Reading a nanobody interface with a prohead protease

Target, a prohead protease from Eubacteriales (possibly a single domain): MATNIKQLLNQVLSSPEIVNLLPNKRVYFLHAEAPEKPYLEYEIIDEFGEAWAENREIATNYYIQVDIFSMGDYTAIENAVKDTMISYGFKRSMSVDLYENDIKLYHKVMRFVITLKNK

Starting nanobody: QVQLQESGGGLVQAGGSLRLSCAASGTISRFDIVGWYRQAPGKEREFVAAITGTGRAYYADSVKGRFTISRDNAKNTVYLQMNSLKPEDTAVYYCAVYVDDWESEKFYQYWGQGTQVTVSS

Backbone model:
Amino acid sequence: MATNIKQLLNQVLSSPEIVNLLPNKRVYFLHAEAPEKPYLEYEIIDEFGEAWAENREIATNYYIQVDIFSMGDYTAIENAVKDTMISYGFKRSMSVDLYENDIKLYHKVMRFVITLKNK
Amino acid sequence: QVQLQESGGGLVQAGGSLRLSCAASGTISRFDIVGWYRQAPGKEREFVAAITGTGRAYYADSVKGRFTISRDNAKNTVYLQMNSLKPEDTAVYYCAVYVDDWESEKFYQYWGQGTQVTVSS
């Protein structure tokens, strides 16, 4: 299977289970300009080789970050992202809350890894 | 285990600037997130800023435009440049690192001991 990671991420994160929970009905690569909360941003943090045959890389790991920004309870969004990403073969690695207490702004950082076979 | 040491705090007049440093024992990897938090007396600790290994930065609304977080991977050090300081910025500032151990599906958080920032009016 030869899959473009950017195409896969757009497909997965635009799933109805996720975007139907968002007022703008979309997700944002790297940065959202003045989005209505809650919203998601995503980034490809890194890629590195997983397997080689005859000194040629045949599988690659991709490290992905998904950011949830919400003024309220983000639990439904977090679970939808987790469950959908896992259903497409991603493995969750880290989840960090960067919560701003005074204005109750939740910023959840989620990280995922997937291994994809090269062409 | 990561140990963190903050420095650069002190007393400054309103409108002034300070640069805080957070030095880490051992390597801060490209997967780690480093953050700055602050706590004023009688208040809950609050988020100030964070930076990822790729250099992506996040800021609390109260400091956006005035504070800049940066990292120097060669020195295992993260900086918080604080400009246009206000008395409301008076607090103990803590750095924290979130270590991503993806193989165990766990993460670990380590905190520094804090550095005092006092902004006089």

The site lies mainly on target strands, which present acidic residues (E41, E43, D46, E50), polar ones (Q65, S93), basic R111 and hydrophobic patches (I45, F48, Y63, M94, V96). Loops add L30 and the stretch from L98 to I103. The nanobody, or binder, meets it with all three CDR loops and some framework. Both chains are numbered sequentially, not by an antibody scheme, and every substitution is in the binder.

All structures and binding outcomes here come from computation, not measurement. Each round modifies the running best, initially the starting nanobody, and is compared with it.

Round 1. What follows from R to Y at position 56, Y to H at 58 and D to F at 100? Binder R56 forms salt bridges with target E41 and E43, Y58 hydrogen-bonds to target Q65 and D67, and D100 pairs with target R111.

Result: The variant comes out far behind in the prediction, with no reliable pose, and is dropped. Removing charge partners from both CDR2 and CDR3 is a plausible cause.

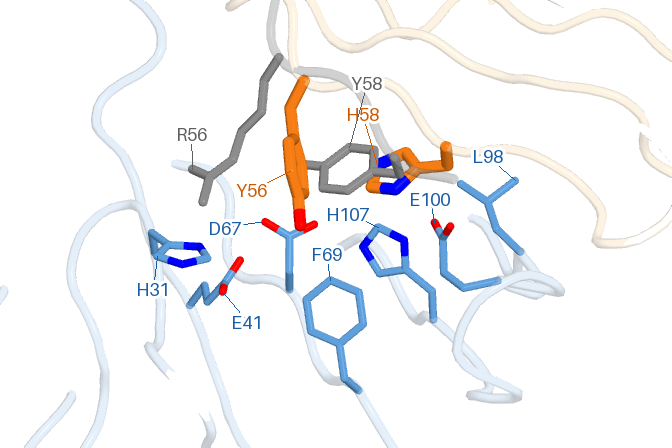
Y58H and R56Y near target E41, D67 and F69, with old side chains gray, new ones orange and target residues blue. Dashes in these pictures mark polar contacts in a single prediction; the text counts only contacts that most of the models share.

Round 2. How does the binder fare with T to S at position 52 and E to R at 103? T52 only grazes target Q65 and R111, and E103 has no lasting contact.

Result: Predicted affinity increases, and this becomes the running best. Binder S52 hydrogen-bonds to target Q65, and R103 forms a salt bridge with target E50. The backbones of binder G53 and T54 gain bonds to target Q65 and E43 respectively, while binder R56 loses its bridge to E43 and Y58 its bond to Q65. The smaller serine may let CDR2 settle closer, and arginine suits an acidic neighbor, but their contributions cannot be separated.

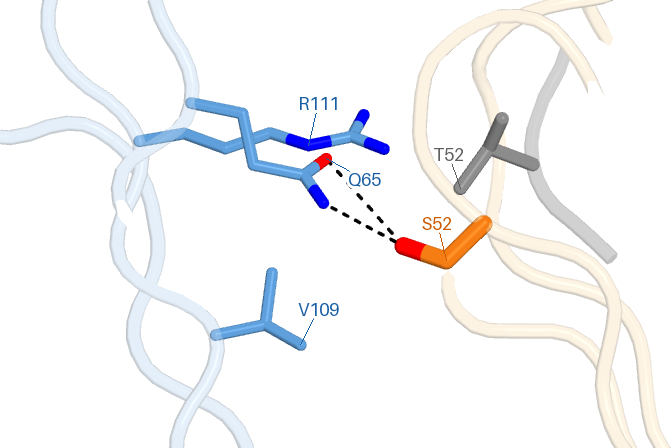
T52S beside target Q65, V109 and R111.

Round 3. What about G to F at position 53 and R to T at 56? The G53 backbone bonds to target Q65, while R56 bonds to target H31 and pairs with E41.

Result: Predicted binding is far weaker, and no pose can be trusted. A phenyl ring may not fit where glycine sits, and threonine cannot supply the salt bridge. Neither is kept.

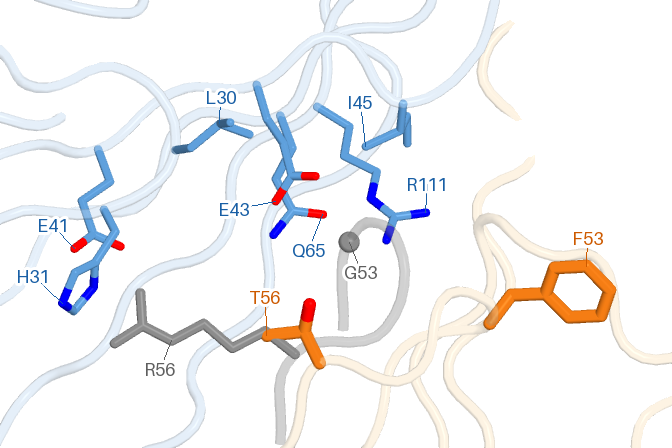
G53F and R56T laid onto the earlier pose, near target H31, E41 and Q65.

Round 4. What is the effect of T to S at position 54, K to R at 106 and Q to E at 109? T54 bonds to target E43 through backbone and side chain and rests on I45. K106 brushes target S93, and Q109 has no regular partner.

Result: The trio is predicted to boost binding and joins the running best. Binder S54 keeps both bonds to target E43 without leaning on I45, and the other two positions gain nothing. The contacts do not explain the improvement.

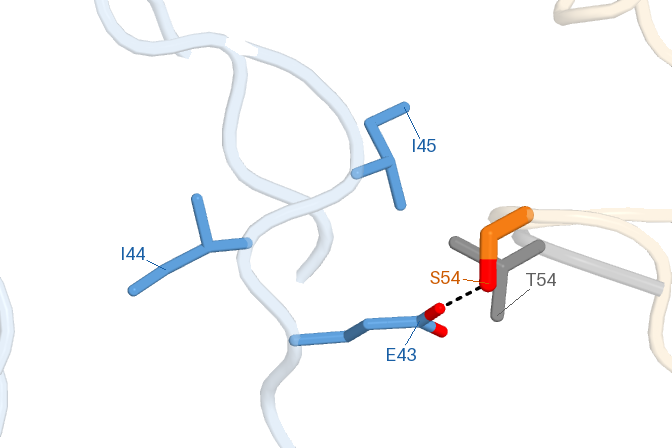
T54S beside target E43, I44 and I45.

Round 5. Does anything change with R to K at position 30 and Y to N at 59? R30 lightly touches target D46, and Y59 makes no persistent contact.

Result: Predicted affinity stays about level, so the running best stands. Binder K30 has no partner and N59 only skims target E100, suggesting that both are peripheral. New framework contacts with target E100 and N101 bring no evident benefit.

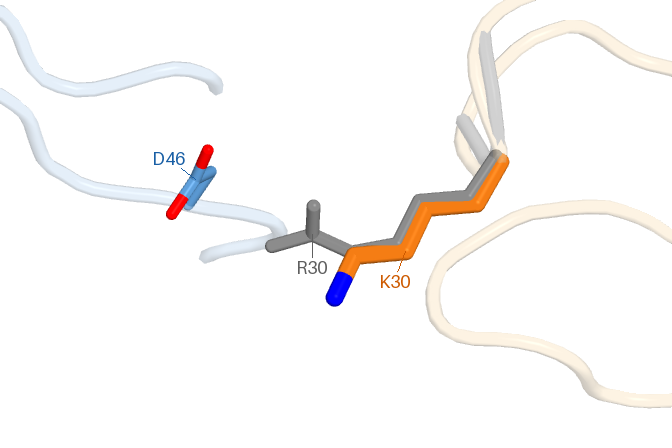
R30K near target D46.

Round 6. How do G to A at position 53, W to Y at 102 and E to G at 105 perform? G53 bonds to target Q65, W102 lies against target F48, N61 and V113, and E105 rests on target K91.

Result: The variant is far inferior by the score, lacks a dependable pose and is set aside. Tyrosine may cover the hydrophobic patch less well than tryptophan, and even a methyl group might crowd position 53.

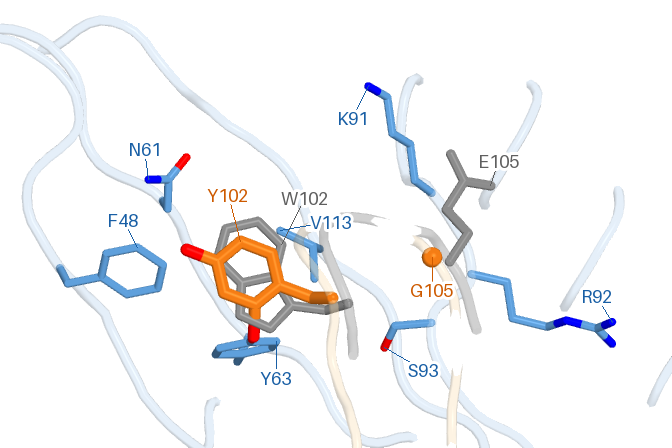
W102Y and E105G among target F48, N61, K91 and V113.

Round 7. What comes of Y to N at position 59 with S to R at 104? Neither original residue holds a contact with the target.

Result: The prediction is essentially unchanged, and neither is adopted. Binder N59 again skims target E100 and R104 finds no partner, consistent with positions outside the core interface.

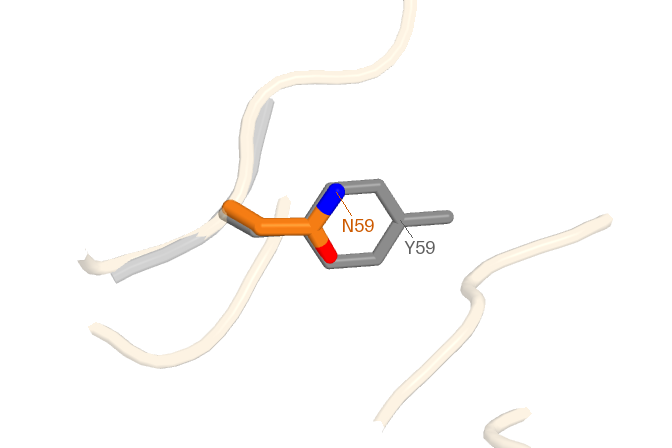
Y59N, with no target residue close enough to draw.

Round 8. And R to K at position 30 together with S to R at 104? R30 has only its faint contact with target D46, and S104 has none.

Result: This pair comes out ahead in the prediction and enters the running best. Neither new side chain engages the target consistently, so contacts offer no explanation. Added positive charge might suit the acidic site, yet each substitution left the prediction level when paired with N59.

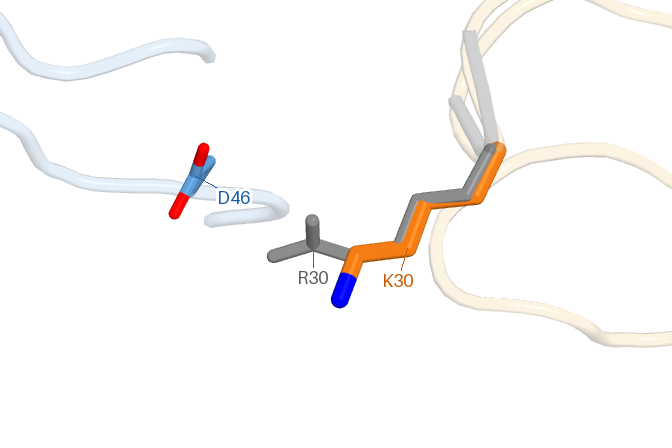
R30K and target D46.

Round 9. What happens with G to D at position 53 and D to L at 100? G53 bonds to target Q65, while D100 hydrogen-bonds to target Y63 and S93 and lies against M94.

Result: Predicted affinity decreases sharply, no credible pose emerges, and the pair is discarded. Leucine's side chain cannot make those hydrogen bonds, and aspartate at 53 probably brings unwelcome bulk and charge near target E43.

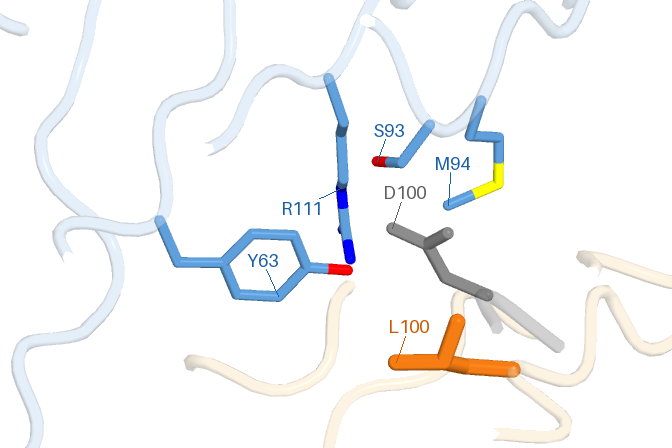
D100L laid onto the earlier pose, near target Y63, S93, M94 and R111.

Round 10. How does G to A at position 53 combine with Y to F at 58? G53 has its backbone bond to target Q65, and Y58 sits against target F69 and H107.

Result: The running best stays, as the variant is predicted to bind much more weakly and its placement is uncertain. Phenylalanine preserves the ring, so suspicion falls on the added methyl at 53, though the lost hydroxyl could also matter.

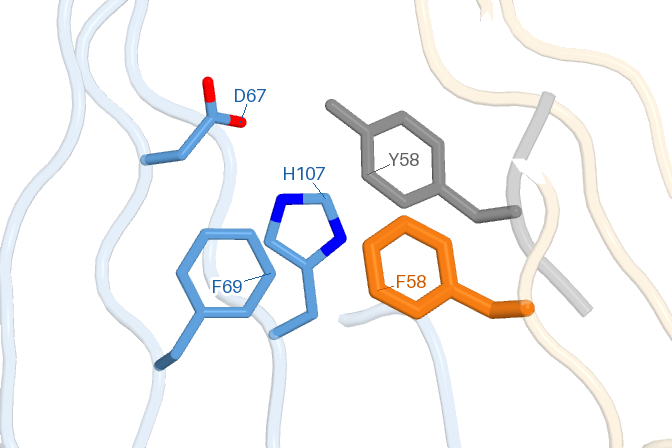
Y58F beside target D67, F69 and H107.

Round 11. What results from G to W at position 53, R to Q at 56 and R to Q at 103? G53 bonds to target Q65, R56 to the target L30 backbone and E41, and R103 pairs with target E50.

Result: The set is predicted to diminish binding greatly, yields no convincing pose and is rejected. Neutral glutamines cannot replace the salt bridges, and tryptophan likely overfills the space at 53.

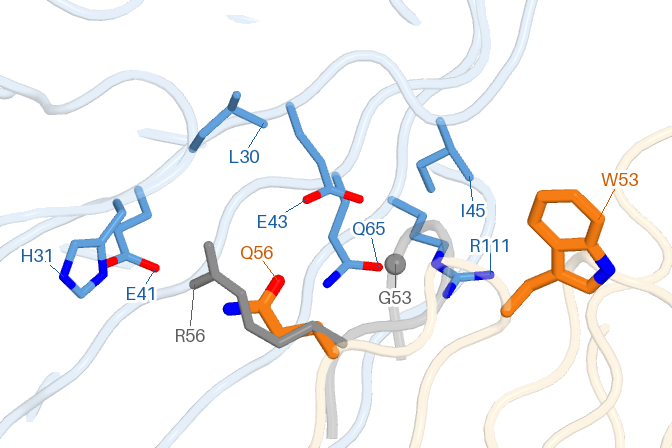
R56Q and G53W near target L30, E41, E43 and Q65.

Round 12. What do K to S at position 30, S to Q at 52 and E to G at 105 do? K30 has no stable partner, S52 bonds to target Q65, and E105 rests on target K91.

Result: The variant falls far behind in the prediction and is not kept. Binder Q52 bonds to target E43 and Q65, S30 stays unengaged, and G105 merely brushes target R92 and S93. Binder R56 and D100 regain salt bridges, but G53 loses its bond and F31 and I33 lose contact with target I45 and V109 respectively. The longer glutamine may disturb the close fit, which extra polar contacts apparently cannot repay.

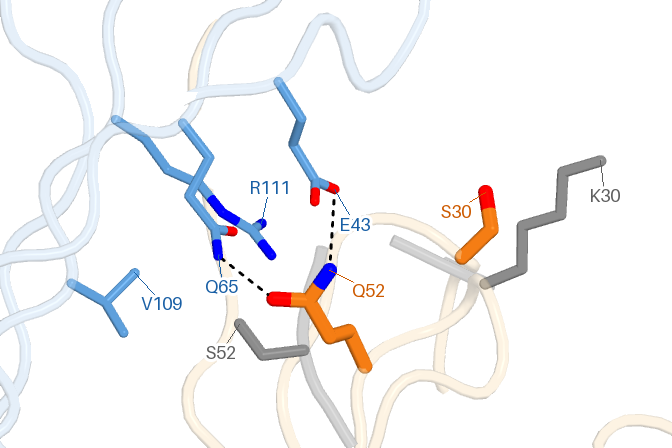
S52Q and K30S, with target E43, Q65, V109 and R111.

Round 13. What about G to N at position 53 and F to M at 107? G53 bonds to target Q65, and F107 covers target M94, S95 and V96.

Result: Predicted binding is much weaker, and the running best is retained. The pose shifts: binder M107 reaches only target M94, N53 grazes target I45 and R111, binder S52 loses its bond to Q65, and S54 loses its backbone bond to E43. Asparagine plausibly displaces CDR2, while methionine lacks the ring's broad face.

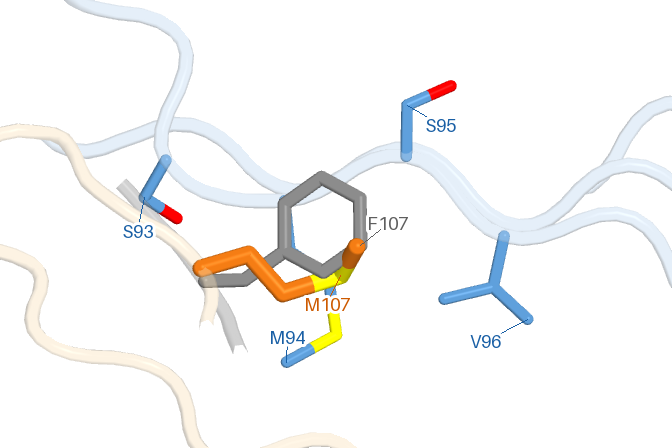
F107M over target S93, M94, S95 and V96.

Round 14. How does the binder respond to I to Y at position 33, S to Y at 52 and R to L at 103? I33 nestles against target M94 and V109, S52 bonds to target Q65, and R103 pairs with target E50.

Result: By the score it is greatly inferior, with no well-defined pose, and nothing carries forward. The tyrosines probably crowd the target's strands, and leucine forfeits the salt bridge.

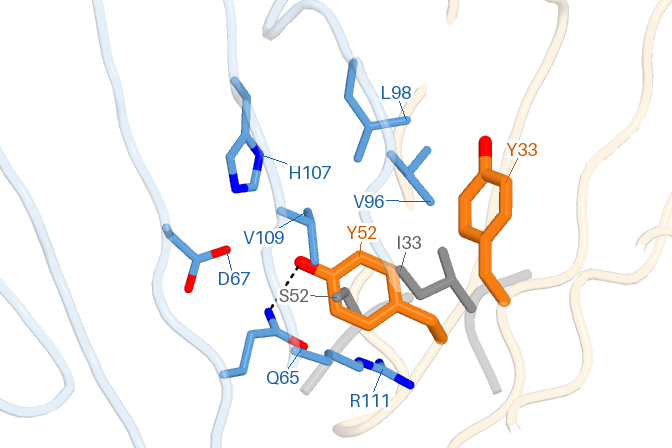
S52Y and I33Y near target Q65, V96, V109 and R111.

Round 15. What follows G to E at position 53 and F to H at 107? G53 bonds to target Q65, and F107 spans target M94 to V96.

Result: Predicted affinity decreases steeply and the pose is unresolved, so both are dropped. Glutamate adds bulk near acidic target E43, and histidine may be too polar for the patch beneath the ring.

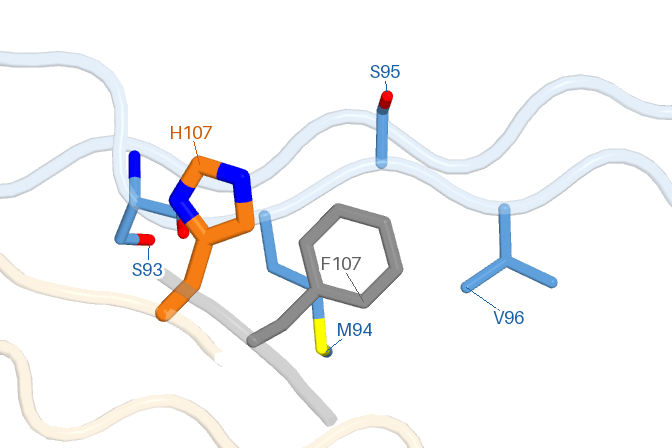
F107H beside target M94, S95 and V96.

Round 16. What is the outcome of F to R at position 31, D to N at 32 and E to Y at 105? F31 lies on target I45, D46 and Y63, its backbone bonding to R111. D32 grazes target R111, and E105 rests on target K91.

Result: This variant trails far behind in the prediction and is abandoned. It adopts a different pose, with binder R31 and N32 disengaged and Y105 against target M94, V96 and V109. Losing the aromatic anchor at 31 may release the original arrangement, or the new tyrosine may favor another.

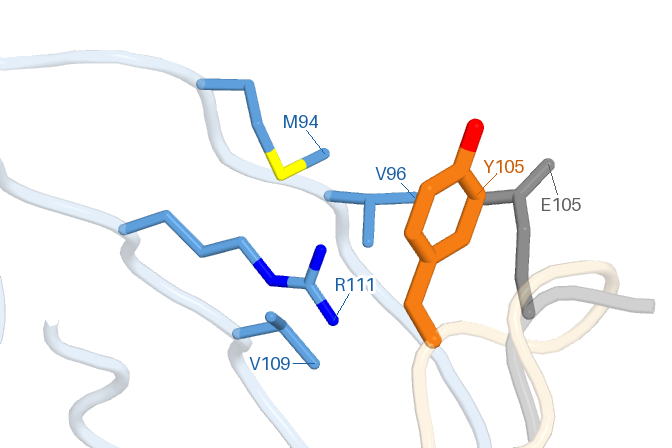
E105Y near target M94, V96, V109 and R111, with the old binder laid onto the new pose.

Round 17. How do F to Y at position 31 and G to D at 53 fare? F31 contacts target I45, D46, Y63 and R111, and G53 bonds to target Q65.

Result: The pair is predicted to diminish binding substantially and is not adopted. Binder Y31 keeps the old contacts and adds a hydrogen bond to target D46. Binder D53 forms a salt bridge with target R111 but sits near like-charged E43, and binder S52 and S54 lose their hydrogen bonds. That disruption of CDR2 is the likelier cause.

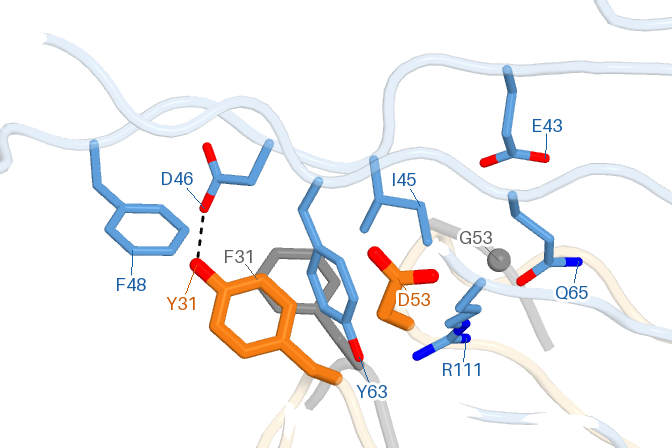
F31Y and G53D among target E43, I45, D46, Q65 and R111.

Round 18. What happens with G to A at position 53, W to Y at 102 and F to L at 107? G53 bonds to target Q65, W102 lies on target F48 and V113, and F107 covers target M94 to V96.

Result: Far weaker binding is predicted, without a trustworthy pose, and the running best remains. Smaller side chains may leave both hydrophobic patches underfilled, though alanine at 53 could also be responsible.

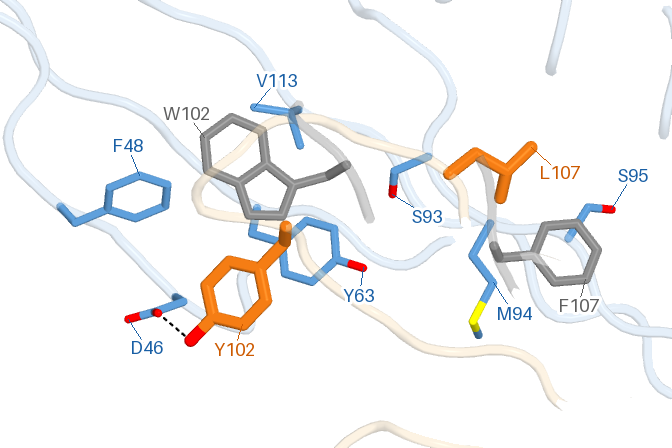
W102Y and F107L near target F48, M94, S95 and V113.

Round 19. What do F to I at position 31, S to T at 52 and E to G at 105 bring? F31 lies on target I45, D46 and Y63, S52 bonds to target Q65, and E105 rests on target K91.

Result: The variant is far inferior by the score, has no reliable pose and is discarded. Threonine at 52 was compatible with the starting pose, so the lost ring at 31 or the added flexibility at 105 seems more suspect.

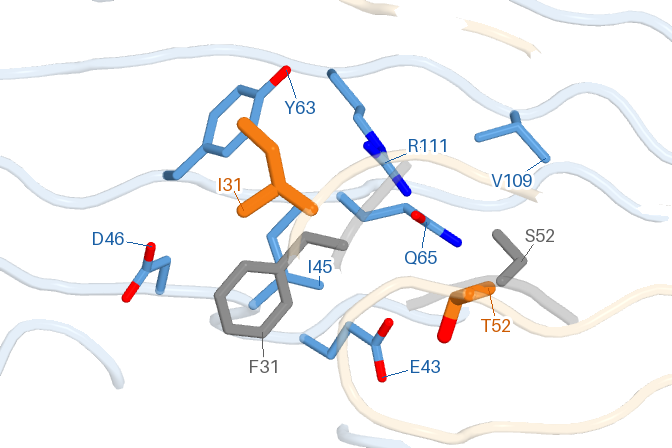
F31I and S52T near target I45, D46, Y63 and Q65.

The overall best is the round 8 design, which has a confidently modelled interface and is predicted to bind far more tightly than the start. It carries R to K at 30, T to S at 52 and 54, E to R at 103, S to R at 104, K to R at 106 and Q to E at 109.

Final nanobody: QVQLQESGGGLVQAGGSLRLSCAASGTISKFDIVGWYRQAPGKEREFVAAISGSGRAYYADSVKGRFTISRDNAKNTVYLQMNSLKPEDTAVYYCAVYVDDWRRERFYEYWGQGTQVTVSS

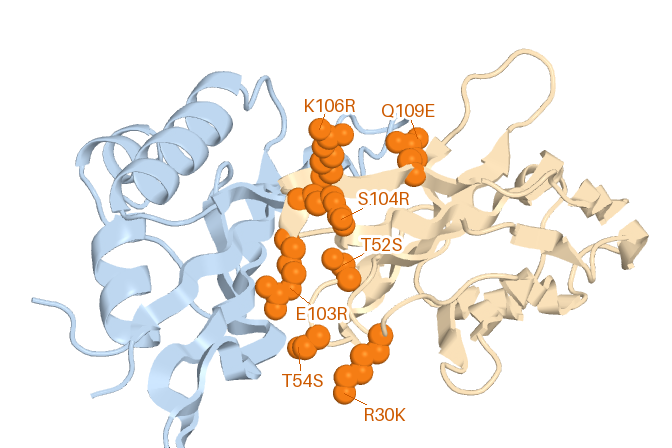
The final complex, with the target pale blue, the binder pale orange and side chains that differ from the start as orange spheres.

For this target, the predictions favor a compact CDR2, with binder S52, G53 and S54 hydrogen-bonding to target Q65 and E43. Every variant replacing G53 fares far worse, even with alanine, although each also carries other substitutions. Arginines at binder positions 56 and 103 complement target E41 and E50, and binder D100 supplies a small polar partner for target Y63 and S93.

Around these bonds, the predictions favor hydrophobic cover: binder F31 on target I45 and Y63, I33 on M94 and V109, Y58 on F69 and H107, W102 on F48 and V113, and F107 on M94 to V96. Binder positions 30, 59 and 104 appear more tolerant. The changes to avoid, judging from these grouped substitutions, are adding bulk at 52 or 53, neutralizing 56, 100 or 103, shrinking the aromatic anchors, and replacing E105 beside target K91.